Side-chain swaps in an antibody Fv against Q58428

The target, UniProt protein Q58428: SGGKDINYIEVNYEIKKGSLFPPGFVDCNENISYNDEVVLIKDDTFLGIGRALMSGFEMKKAKHGALVNIRNVKS

The starting antibody Fv: VH: QITLKESGPTLVKPTQTLTLTCSFSGFSLTTSGMGVGWIRQPPGKALEWLALIDYDDLKIHTTSLKTRLTISKDTSKNQVVLTMTNMDPVDTATYYCAREYYDWYLASNYFDYWGQGTTVTVSS VL: ELVLTQPPSVSAAPGQKVTISCSGSSSNIELDYVSWYQQLPGTAPKLLIYDNNKRPSGIPDRFSGSKSGTSATLGITGLQTGDEADYYCGTWDSLRRGYVFGGGTELTVL

Modelled complex:
């Protein structure tokens, strides 16, 4: 969960299923593509799995819309 | 009281450029979360969102018309300007400007105040 | 093709209830907030419902909104002739990176 080849998305809050929106986004692998499976992390801790709704490059610039569909949250 | 009003030509010839101005009062584009969008409605047809510009100068245009649209603001005058190039008869519509409200905590947005609209006919 | 699909028309008698559906996808309704707009004949649209189910000040509680999955629903109870209008759903679409409206529903009160 720290490698450059991993489709990670770093967030600033404890997630739940549903949408990751820009206010909760911190950083990500820019190479993520639309519809990729992604791992969500906070402070190097795995939180769950989602599906990208745009590229990682675009996520870094976004102000509107859901970035990720969060599908599974670690219990 | 929040108001918006569209102004510009009502008749445009094919290939010409349309310039529309939205003049508004009761809010400012210096306020976080505030924006202005443009929506059009061809006669008897559905609403179509065109573009928006917000307080932070974010500009977003509908993908299908992106190369034809330009949006800008003059915050000191409380005005937003939409320019649409290469007009065609299918662009005949009523054009509305509306305040876009963005709730940063919920990450939601909607158009809560609308101008009365201005009808633009594109014909030779 | 419309991104958000609504029935073209609905009708009901005064005092009755009607629902208007809005079908979308995972790139819009499922994951983002839905608004509803009322357009009375010859007038500009007016915000009726925002954030899926909230009413702006001045909108009576006989108007309600909800969503489930990729679909949203506007409910109108106690129908009045003044409710005759076109109704549009709207939401942000992350795939298209823009705002989208449904095709609109003409409500007739008979």
């Amino acid at each position: 969960s720290g490698g450059k080849d991993i489709n990670y998305i770093e967030v600033n809050y404890e997630i739940k299923k549903g949408s990751l929106f820009p206010p909760g986004f911190v950083d990500c692998n820019e190479n993520i593509s639309y519809n990729d499976e992604v791992v969500l992390i906070k402070d190097d801790t795995f939180l769950g799995i989602g599906r990208a709704l745009m590229s990682g490059f675009e996520m870094k610039k976004a102000k509107h819309g859901a970035l990720v569909n969060i599908r599974n949250v670690k219990s | 009281q929040i108001t918006l009003k569209e102004s510009g030509p009502t008749l445009v010839k094919p290939t010409q450029t349309l310039t529309l101005t939205c003049s508004f009062s009761g809010f400012s584009l210096t306020t976080s979360g505030m924006g202005v969008g443009w929506i059009r409605q061809p006669p008897g047809k559905a609403l179509e969102w065109l573009a928006l510009i917000d307080y932070d100068d974010l500009k977003i245009h509908t993908t299908s018309l992106k190369t034809r649209l330009t949006i800008s603001k003059d915050t000191s005058k409380n005005q937003v300007v939409l320019t649409m190039t290469n007009m065609d008869p299918v662009d005949t519509a009523t054009y509305y400007c509306a305040r876009e409200y963005y709730d940063w905590y919920l990450a939601s947005n909607y158009f809560d105040y609308w101008g009365q609209g201005t009808t633009v006919t594109v014909s030779s | 093709e419309l991104v958000l699909t609504q029935p073209p028309s609905v009708s009901a008698a005064p005092g009755q209830k009607v629902t208007i559906s809005c079908s979308g996808s995972s790139s819009n309704i499922e994951l983002d907030y839905v608004s509803w707009y009322q357009q009375l004949p010859g007038t500009a649209p007016k915000l009726l419902i925002y954030d899926n189910n909230k009413r702006p000040s001045g909108i009576p509680d006989r108007f309600s909104g909800s969503k489930s999955g990729t679909s949203a629903t506007l409910g109108i109870t106690g129908l009045q002739t003044g409710d005759e209008a076109d109704y549009y759903c709207g939401t942000w679409d992350s795939l298209r990176r823009g705002y989208v409206f449904g095709g609109g529903t003409e409500l007739t009160v008979l």

Numbering is sequential along each chain rather than by an antibody scheme. The target site includes loop residues Ser19, Phe21, Tyr34, Leu53, Met54, Lys63, His64, Gly65 and Ala66, helical residues Pro22, Pro23, Glu58 and Lys61, and the strand residue Asn69. All structures and binding effects here are computed, and none is measured. Each mutant is made from, and compared with, the parent sequence, meaning the best design so far.

1. Q: What follows from swapping light-chain aspartate 32 to isoleucine, in CDR-L1? A: The mutant underperforms in silico and is dropped. Neither it nor the start settles into a reliable pose, so contacts cannot explain the result.

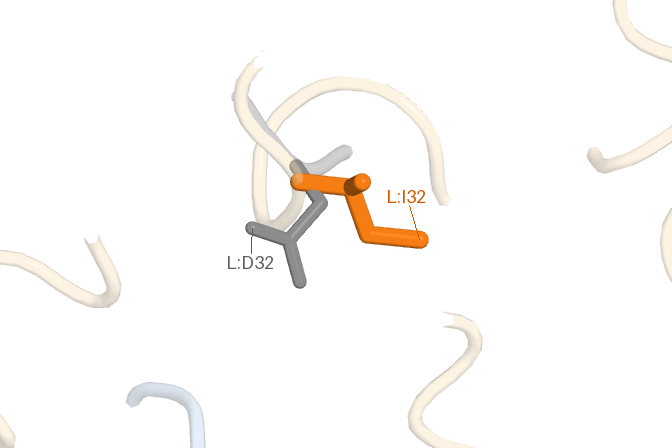
Light-chain aspartate 32 to isoleucine, with the old binder laid onto the new pose: old side chain gray, new orange, and no target residue (otherwise blue) near enough to draw. These views use one predicted model apiece and draw its polar contacts as dashes; the text goes by what most predictions agree on, which may be fewer bonds.

2. Q: What about light-chain aspartate 32 to asparagine? A: Predicted affinity is far higher, and this becomes the parent sequence. A defined pose appears, with Asn32 resting against target Gly65 and hydrogen-bonding to the backbone of target Ala66. Asparagine keeps aspartate's shape but trades its charge for a hydrogen-bond donor, which probably suits this exposed backbone.

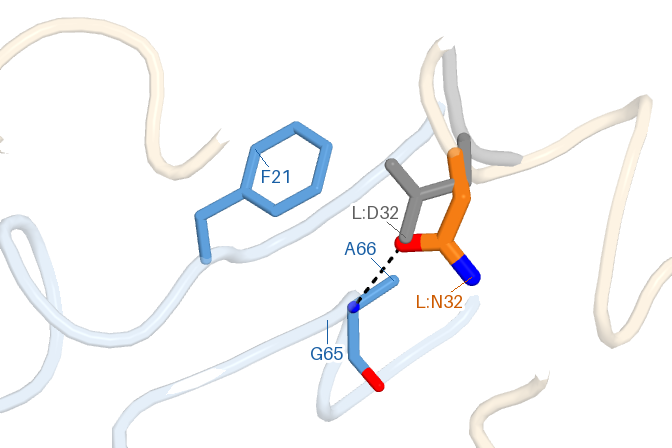
Light-chain aspartate 32 to asparagine, with target Phe21, Gly65 and Ala66.

3. Q: How does heavy-chain asparagine 109 to lysine, in CDR-H3, fare? A: The swap is predicted to be strongly deleterious and is discarded. Asn109 lies against target His64, whereas the mutant cannot be placed reliably. A long, positive side chain may fit poorly here.

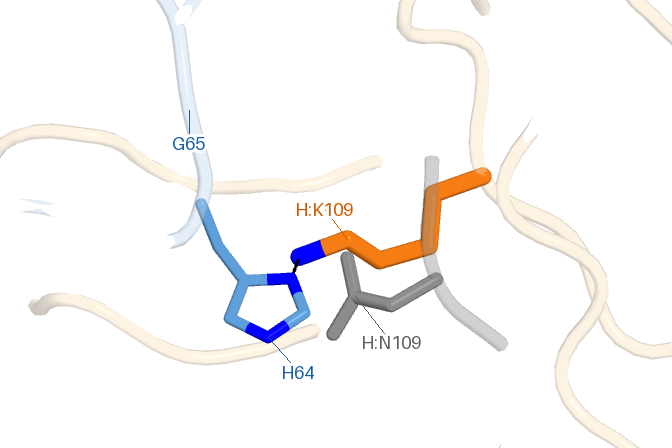
Heavy-chain asparagine 109 to lysine, with target His64 and Gly65.

4. Q: And heavy-chain asparagine 109 to histidine? A: Predicted binding is essentially unchanged, so Asn109 stays. Histidine also leans on target His64. Heavy-chain Trp104 gains contact with target Pro22 and Pro23, perhaps offsetting losses elsewhere in that chain: Asp54's salt bridge and Tyr102's packing with target Lys63, and Ala107's contact with Pro23.

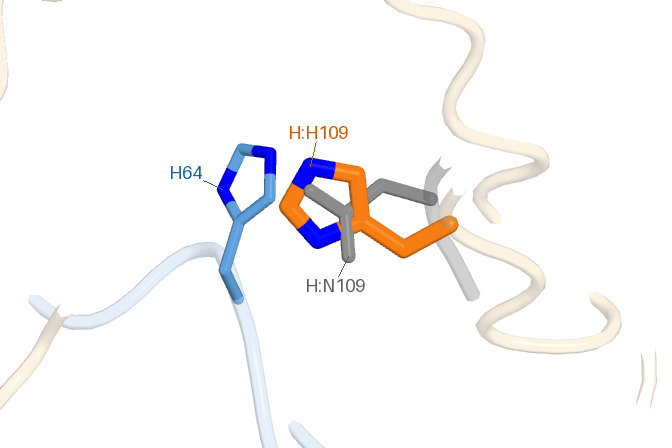
Heavy-chain asparagine 109 to histidine, beside target His64.

5. Q: What does light-chain tryptophan 92 to glutamine do in CDR-L3? A: Predicted binding is sharply reduced, and Trp92 is kept. Its broad ring covers target His64 and Gly65, while the mutant has no dependable pose. A flexible amide probably cannot replace that flat surface.

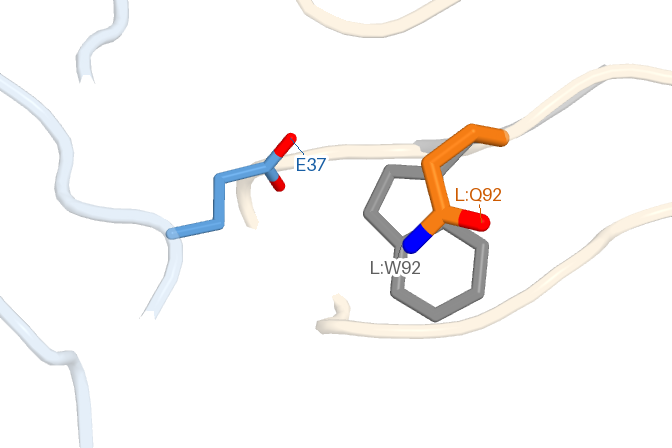
Light-chain tryptophan 92 to glutamine, with the old binder laid onto the new pose and target Glu37 drawn.

6. Q: How does light-chain asparagine 32 to histidine compare? A: It underperforms badly in silico, leaving the parent sequence in place. Asn32's contacts with target Gly65 and Ala66 give way to an uncertain pose. Histidine can also donate a hydrogen bond, so size and geometry seem to matter as well.

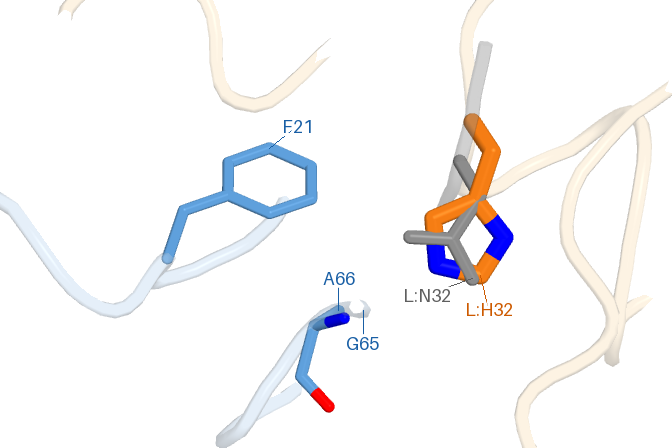
Light-chain asparagine 32 to histidine, with target Phe21, Gly65 and Ala66.

7. Q: What happens with heavy-chain asparagine 109 to serine? A: Predicted binding is improved, and Ser109 joins the parent sequence. Serine only grazes target His64, against which asparagine packs. Relief of crowding is possible, but the larger histidine is tolerated, so size alone does not explain the gain.

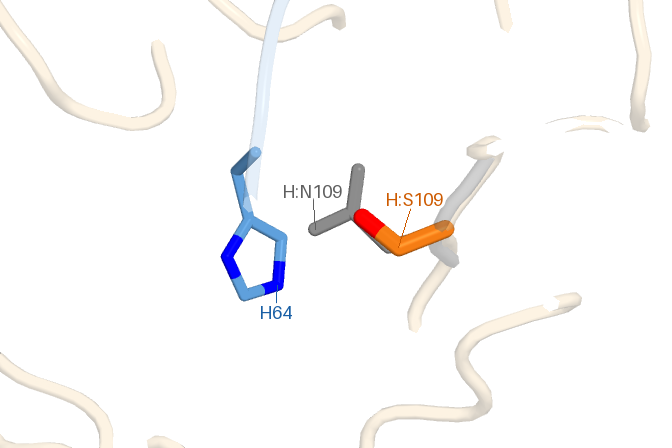
Heavy-chain asparagine 109 to serine, beside target His64.

8. Q: What is the effect of heavy-chain aspartate 54 to tyrosine, in CDR-H2? A: Predicted affinity is much lower, so Asp54 remains. Its salt bridge with target Lys63 is exchanged for packing and a hydrogen bond with target His64, and light-chain Asn32 loses contact with target Gly65. The charge pair appears worth more than the new contacts.

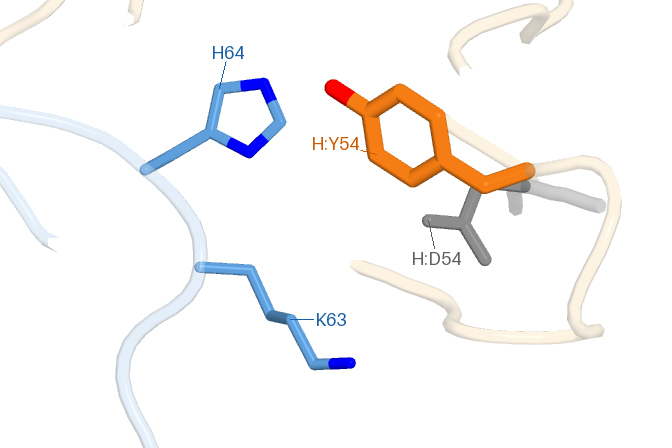
Heavy-chain aspartate 54 to tyrosine, with target Lys63 and His64.

9. Q: How does light-chain tyrosine 33 to asparagine, in CDR-L1, fare? A: The swap is predicted to be deleterious and is not kept. Tyr33 sits against target Phe21, whereas Asn33 makes no consistent contact and the antibody adopts a different pose. The aromatic pairing probably helps orient the binder.

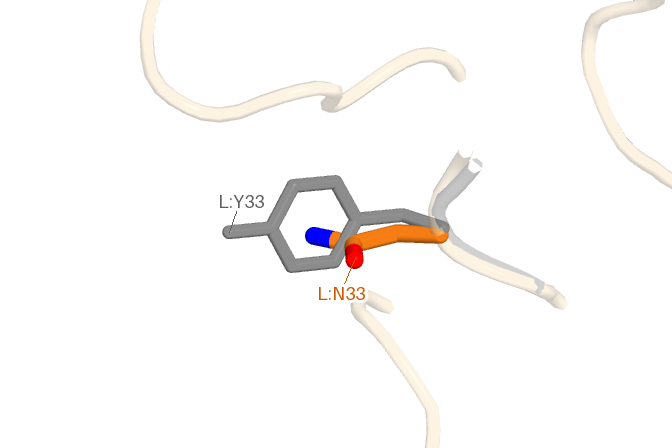
Light-chain tyrosine 33 to asparagine, with the old binder laid onto the new pose and no target residue near enough to draw.

10. Q: What about heavy-chain alanine 107 to asparagine, in CDR-H3? A: This mutant underperforms by a wide margin in silico and is dropped. Alanine's methyl group nestles against target Phe21 and Pro23, but asparagine yields no trustworthy pose. That nonpolar patch may have little room for a larger, polar group.

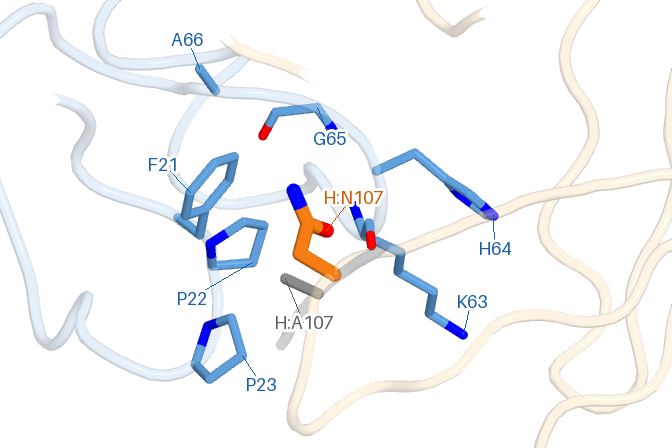
Heavy-chain alanine 107 to asparagine, with target Phe21 to Pro23 and Lys63 to Ala66.

11. Q: What does heavy-chain tryptophan 104 to methionine do in CDR-H3? A: It is predicted to be neutral, and the parent sequence stands. Trp104 rests on target Pro23, which methionine hardly reaches, suggesting that this contact contributes little.

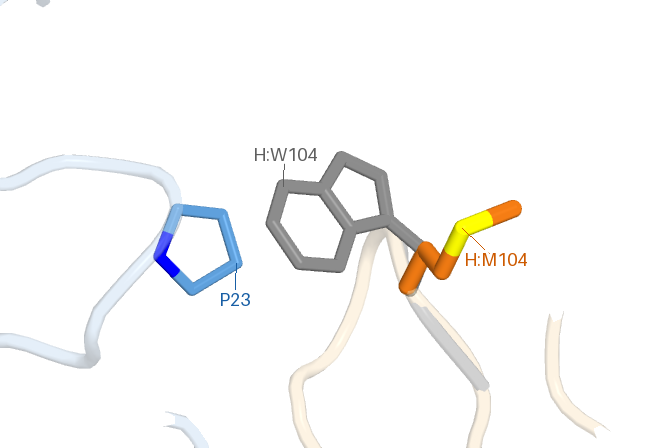
Heavy-chain tryptophan 104 to methionine, beside target Pro23.

12. Q: How does light-chain arginine 97 to threonine, in CDR-L3, compare? A: Predicted binding is greatly reduced, so Arg97 stays. Arginine lies along target Glu58 and forms a salt bridge with it, while the mutant's placement is uncertain. Threonine lacks both the reach and the charge, a likely reason for the drop.

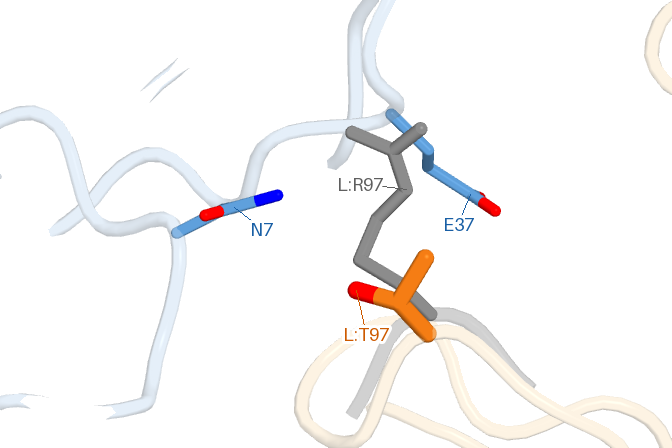
Light-chain arginine 97 to threonine, with the old binder laid onto the new pose and target Asn7 and Glu37 drawn.

13. Q: What follows from heavy-chain alanine 107 to glycine? A: The mutant outperforms the parent sequence in silico and replaces it. Glycine merely brushes target Phe21 and Pro23, alanine's packing partners, while heavy-chain Ile60 gains contact with target His64. Given the asparagine result, less bulk or more backbone freedom may help the loop settle.

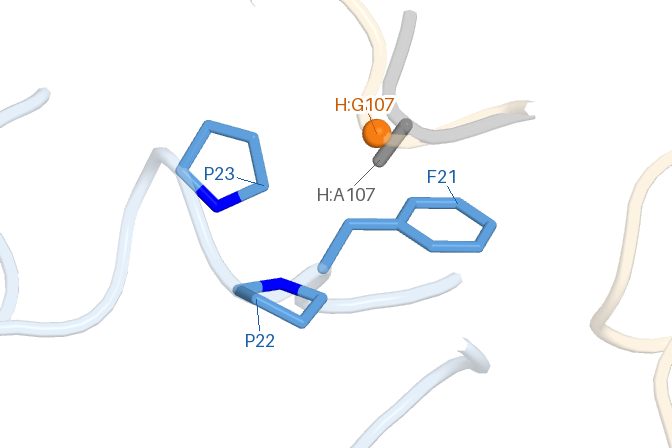
Heavy-chain alanine 107 to glycine, with target Phe21, Pro22 and Pro23.

14. Q: What if heavy-chain leucine 58 to tyrosine, in CDR-H2, accompanies light-chain asparagine 32 to leucine? A: Predicted affinity is far lower, and neither swap is kept. In the parent sequence, Leu58 meets target Lys63 and Asn32 engages target Gly65 and Ala66; the mutant has no reliable pose. Leucine cannot make asparagine's side-chain hydrogen bond, a plausible cause, although the two effects cannot be separated.

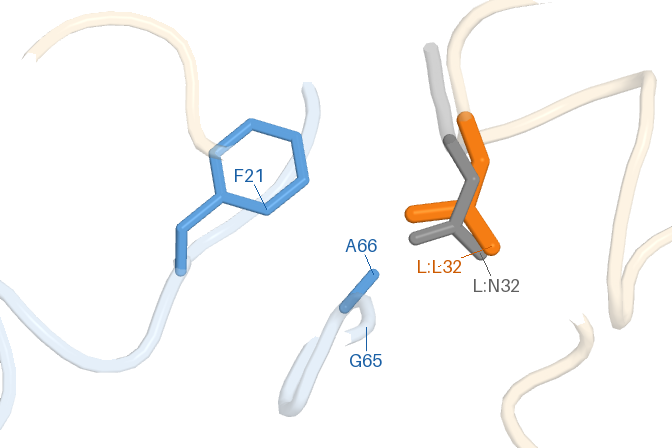
Light-chain asparagine 32 to leucine, with target Phe21, Gly65 and Ala66.

15. Q: And heavy-chain leucine 58 to tyrosine with light-chain serine 94 to phenylalanine, the latter in CDR-L3? A: The pair is predicted to be strongly deleterious and is discarded. Tyr58 reaches target His64 as well as Lys63. Phe94 keeps serine's contact with target Leu53 but loses its hydrogen bond to the target Ala66 backbone. In the heavy chain, Leu52 and Glu100 replace Ile60 against His64, and Tyr102 gains target Pro23. Light-chain Asn32 and Leu95 lose their packing with target Gly65 and Tyr34, respectively. A loosened light-chain grip may be responsible, but neither swap is tested alone.

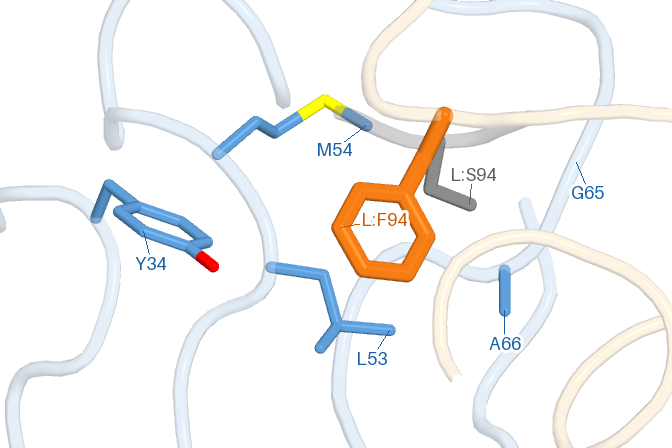
Light-chain serine 94 to phenylalanine, with target Tyr34, Leu53, Met54, Gly65 and Ala66.

16. Q: What if heavy-chain leucine 58 to phenylalanine accompanies heavy-chain leucine 106 to serine, the latter in CDR-H3? A: Together they are predicted to be beneficial, and both enter the parent sequence. Phe58 keeps the contact with target Lys63 and adds target His64, which heavy-chain Ile60 releases. Residue 106 only skims target Phe21 and Pro23, before and after. Broader aromatic packing could explain the gain, but either swap may contribute.

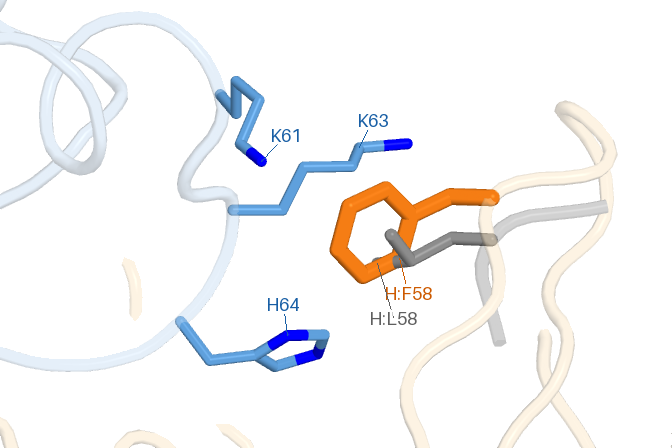
Heavy-chain leucine 58 to phenylalanine, with target Lys61, Lys63 and His64.

17. Q: How does heavy-chain aspartate 54 to histidine fare? A: Predicted binding is reduced, and Asp54 is retained. Histidine gives up the salt bridge with target Lys63 to pack against and hydrogen-bond with target His64, which heavy-chain Leu52 now also meets. As with tyrosine, the new contacts apparently do not repay the lost charge pair.

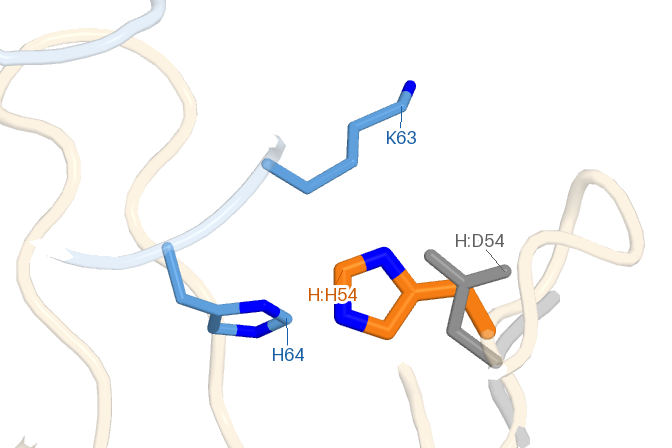
Heavy-chain aspartate 54 to histidine, with target Lys63 and His64.

The best design overall is mutant 16, carrying light-chain Asn32 and heavy-chain Phe58, Ser106, Gly107 and Ser109. It far outperforms the start in silico, and its interface is modelled with confidence.

Its sequence: VH: QITLKESGPTLVKPTQTLTLTCSFSGFSLTTSGMGVGWIRQPPGKALEWLALIDYDDFKIHTTSLKTRLTISKDTSKNQVVLTMTNMDPVDTATYYCAREYYDWYSGSSYFDYWGQGTTVTVSS VL: ELVLTQPPSVSAAPGQKVTISCSGSSSNIELNYVSWYQQLPGTAPKLLIYDNNKRPSGIPDRFSGSKSGTSATLGITGLQTGDEADYYCGTWDSLRRGYVFGGGTELTVL

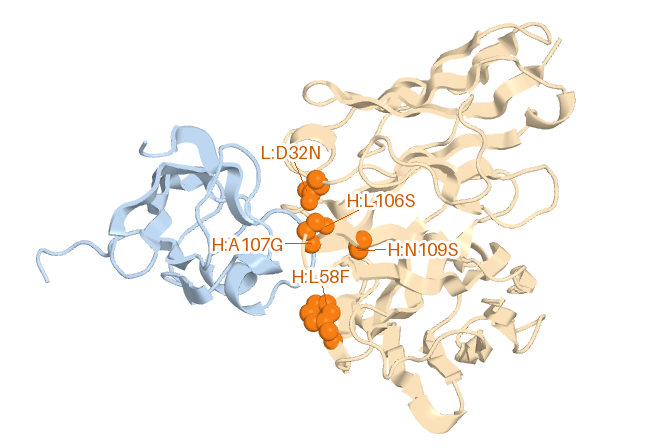
The whole final complex, target pale blue and binder pale orange, with side chains that differ from the start as orange spheres.

The predictions favor a binder that surrounds the target loop from Lys63 to Ala66. On the heavy chain, acidic Asp54 and Asp56 pair with target Lys63, and Glu100 hydrogen-bonds to target His64. Aromatic Phe58 and Tyr102 pack against both target residues, with Tyr102 also bonding to the Lys63 backbone.

On the light chain, they favor compact, polar Asn32 and Ser94 for the target Ala66 backbone, and aromatic Trp92 and Tyr33 for target His64 and Phe21, respectively. Arg97 is also preferred, although its salt bridge with target Glu58 is not among the final model's main contacts. Light-chain Leu31 meets target Ser19, Leu53 and Asn69, and light-chain Leu95 meets target Tyr34, but neither position is varied.

In heavy-chain CDR-H3, the predictions favor glycine at 107 and serine at 109, even though both make less contact than the residues they replace. They argue against asparagine at 107, lysine at 109, trading heavy-chain Asp54 for a ring, and acidic, bulky or hydrophobic side chains at light-chain position 32.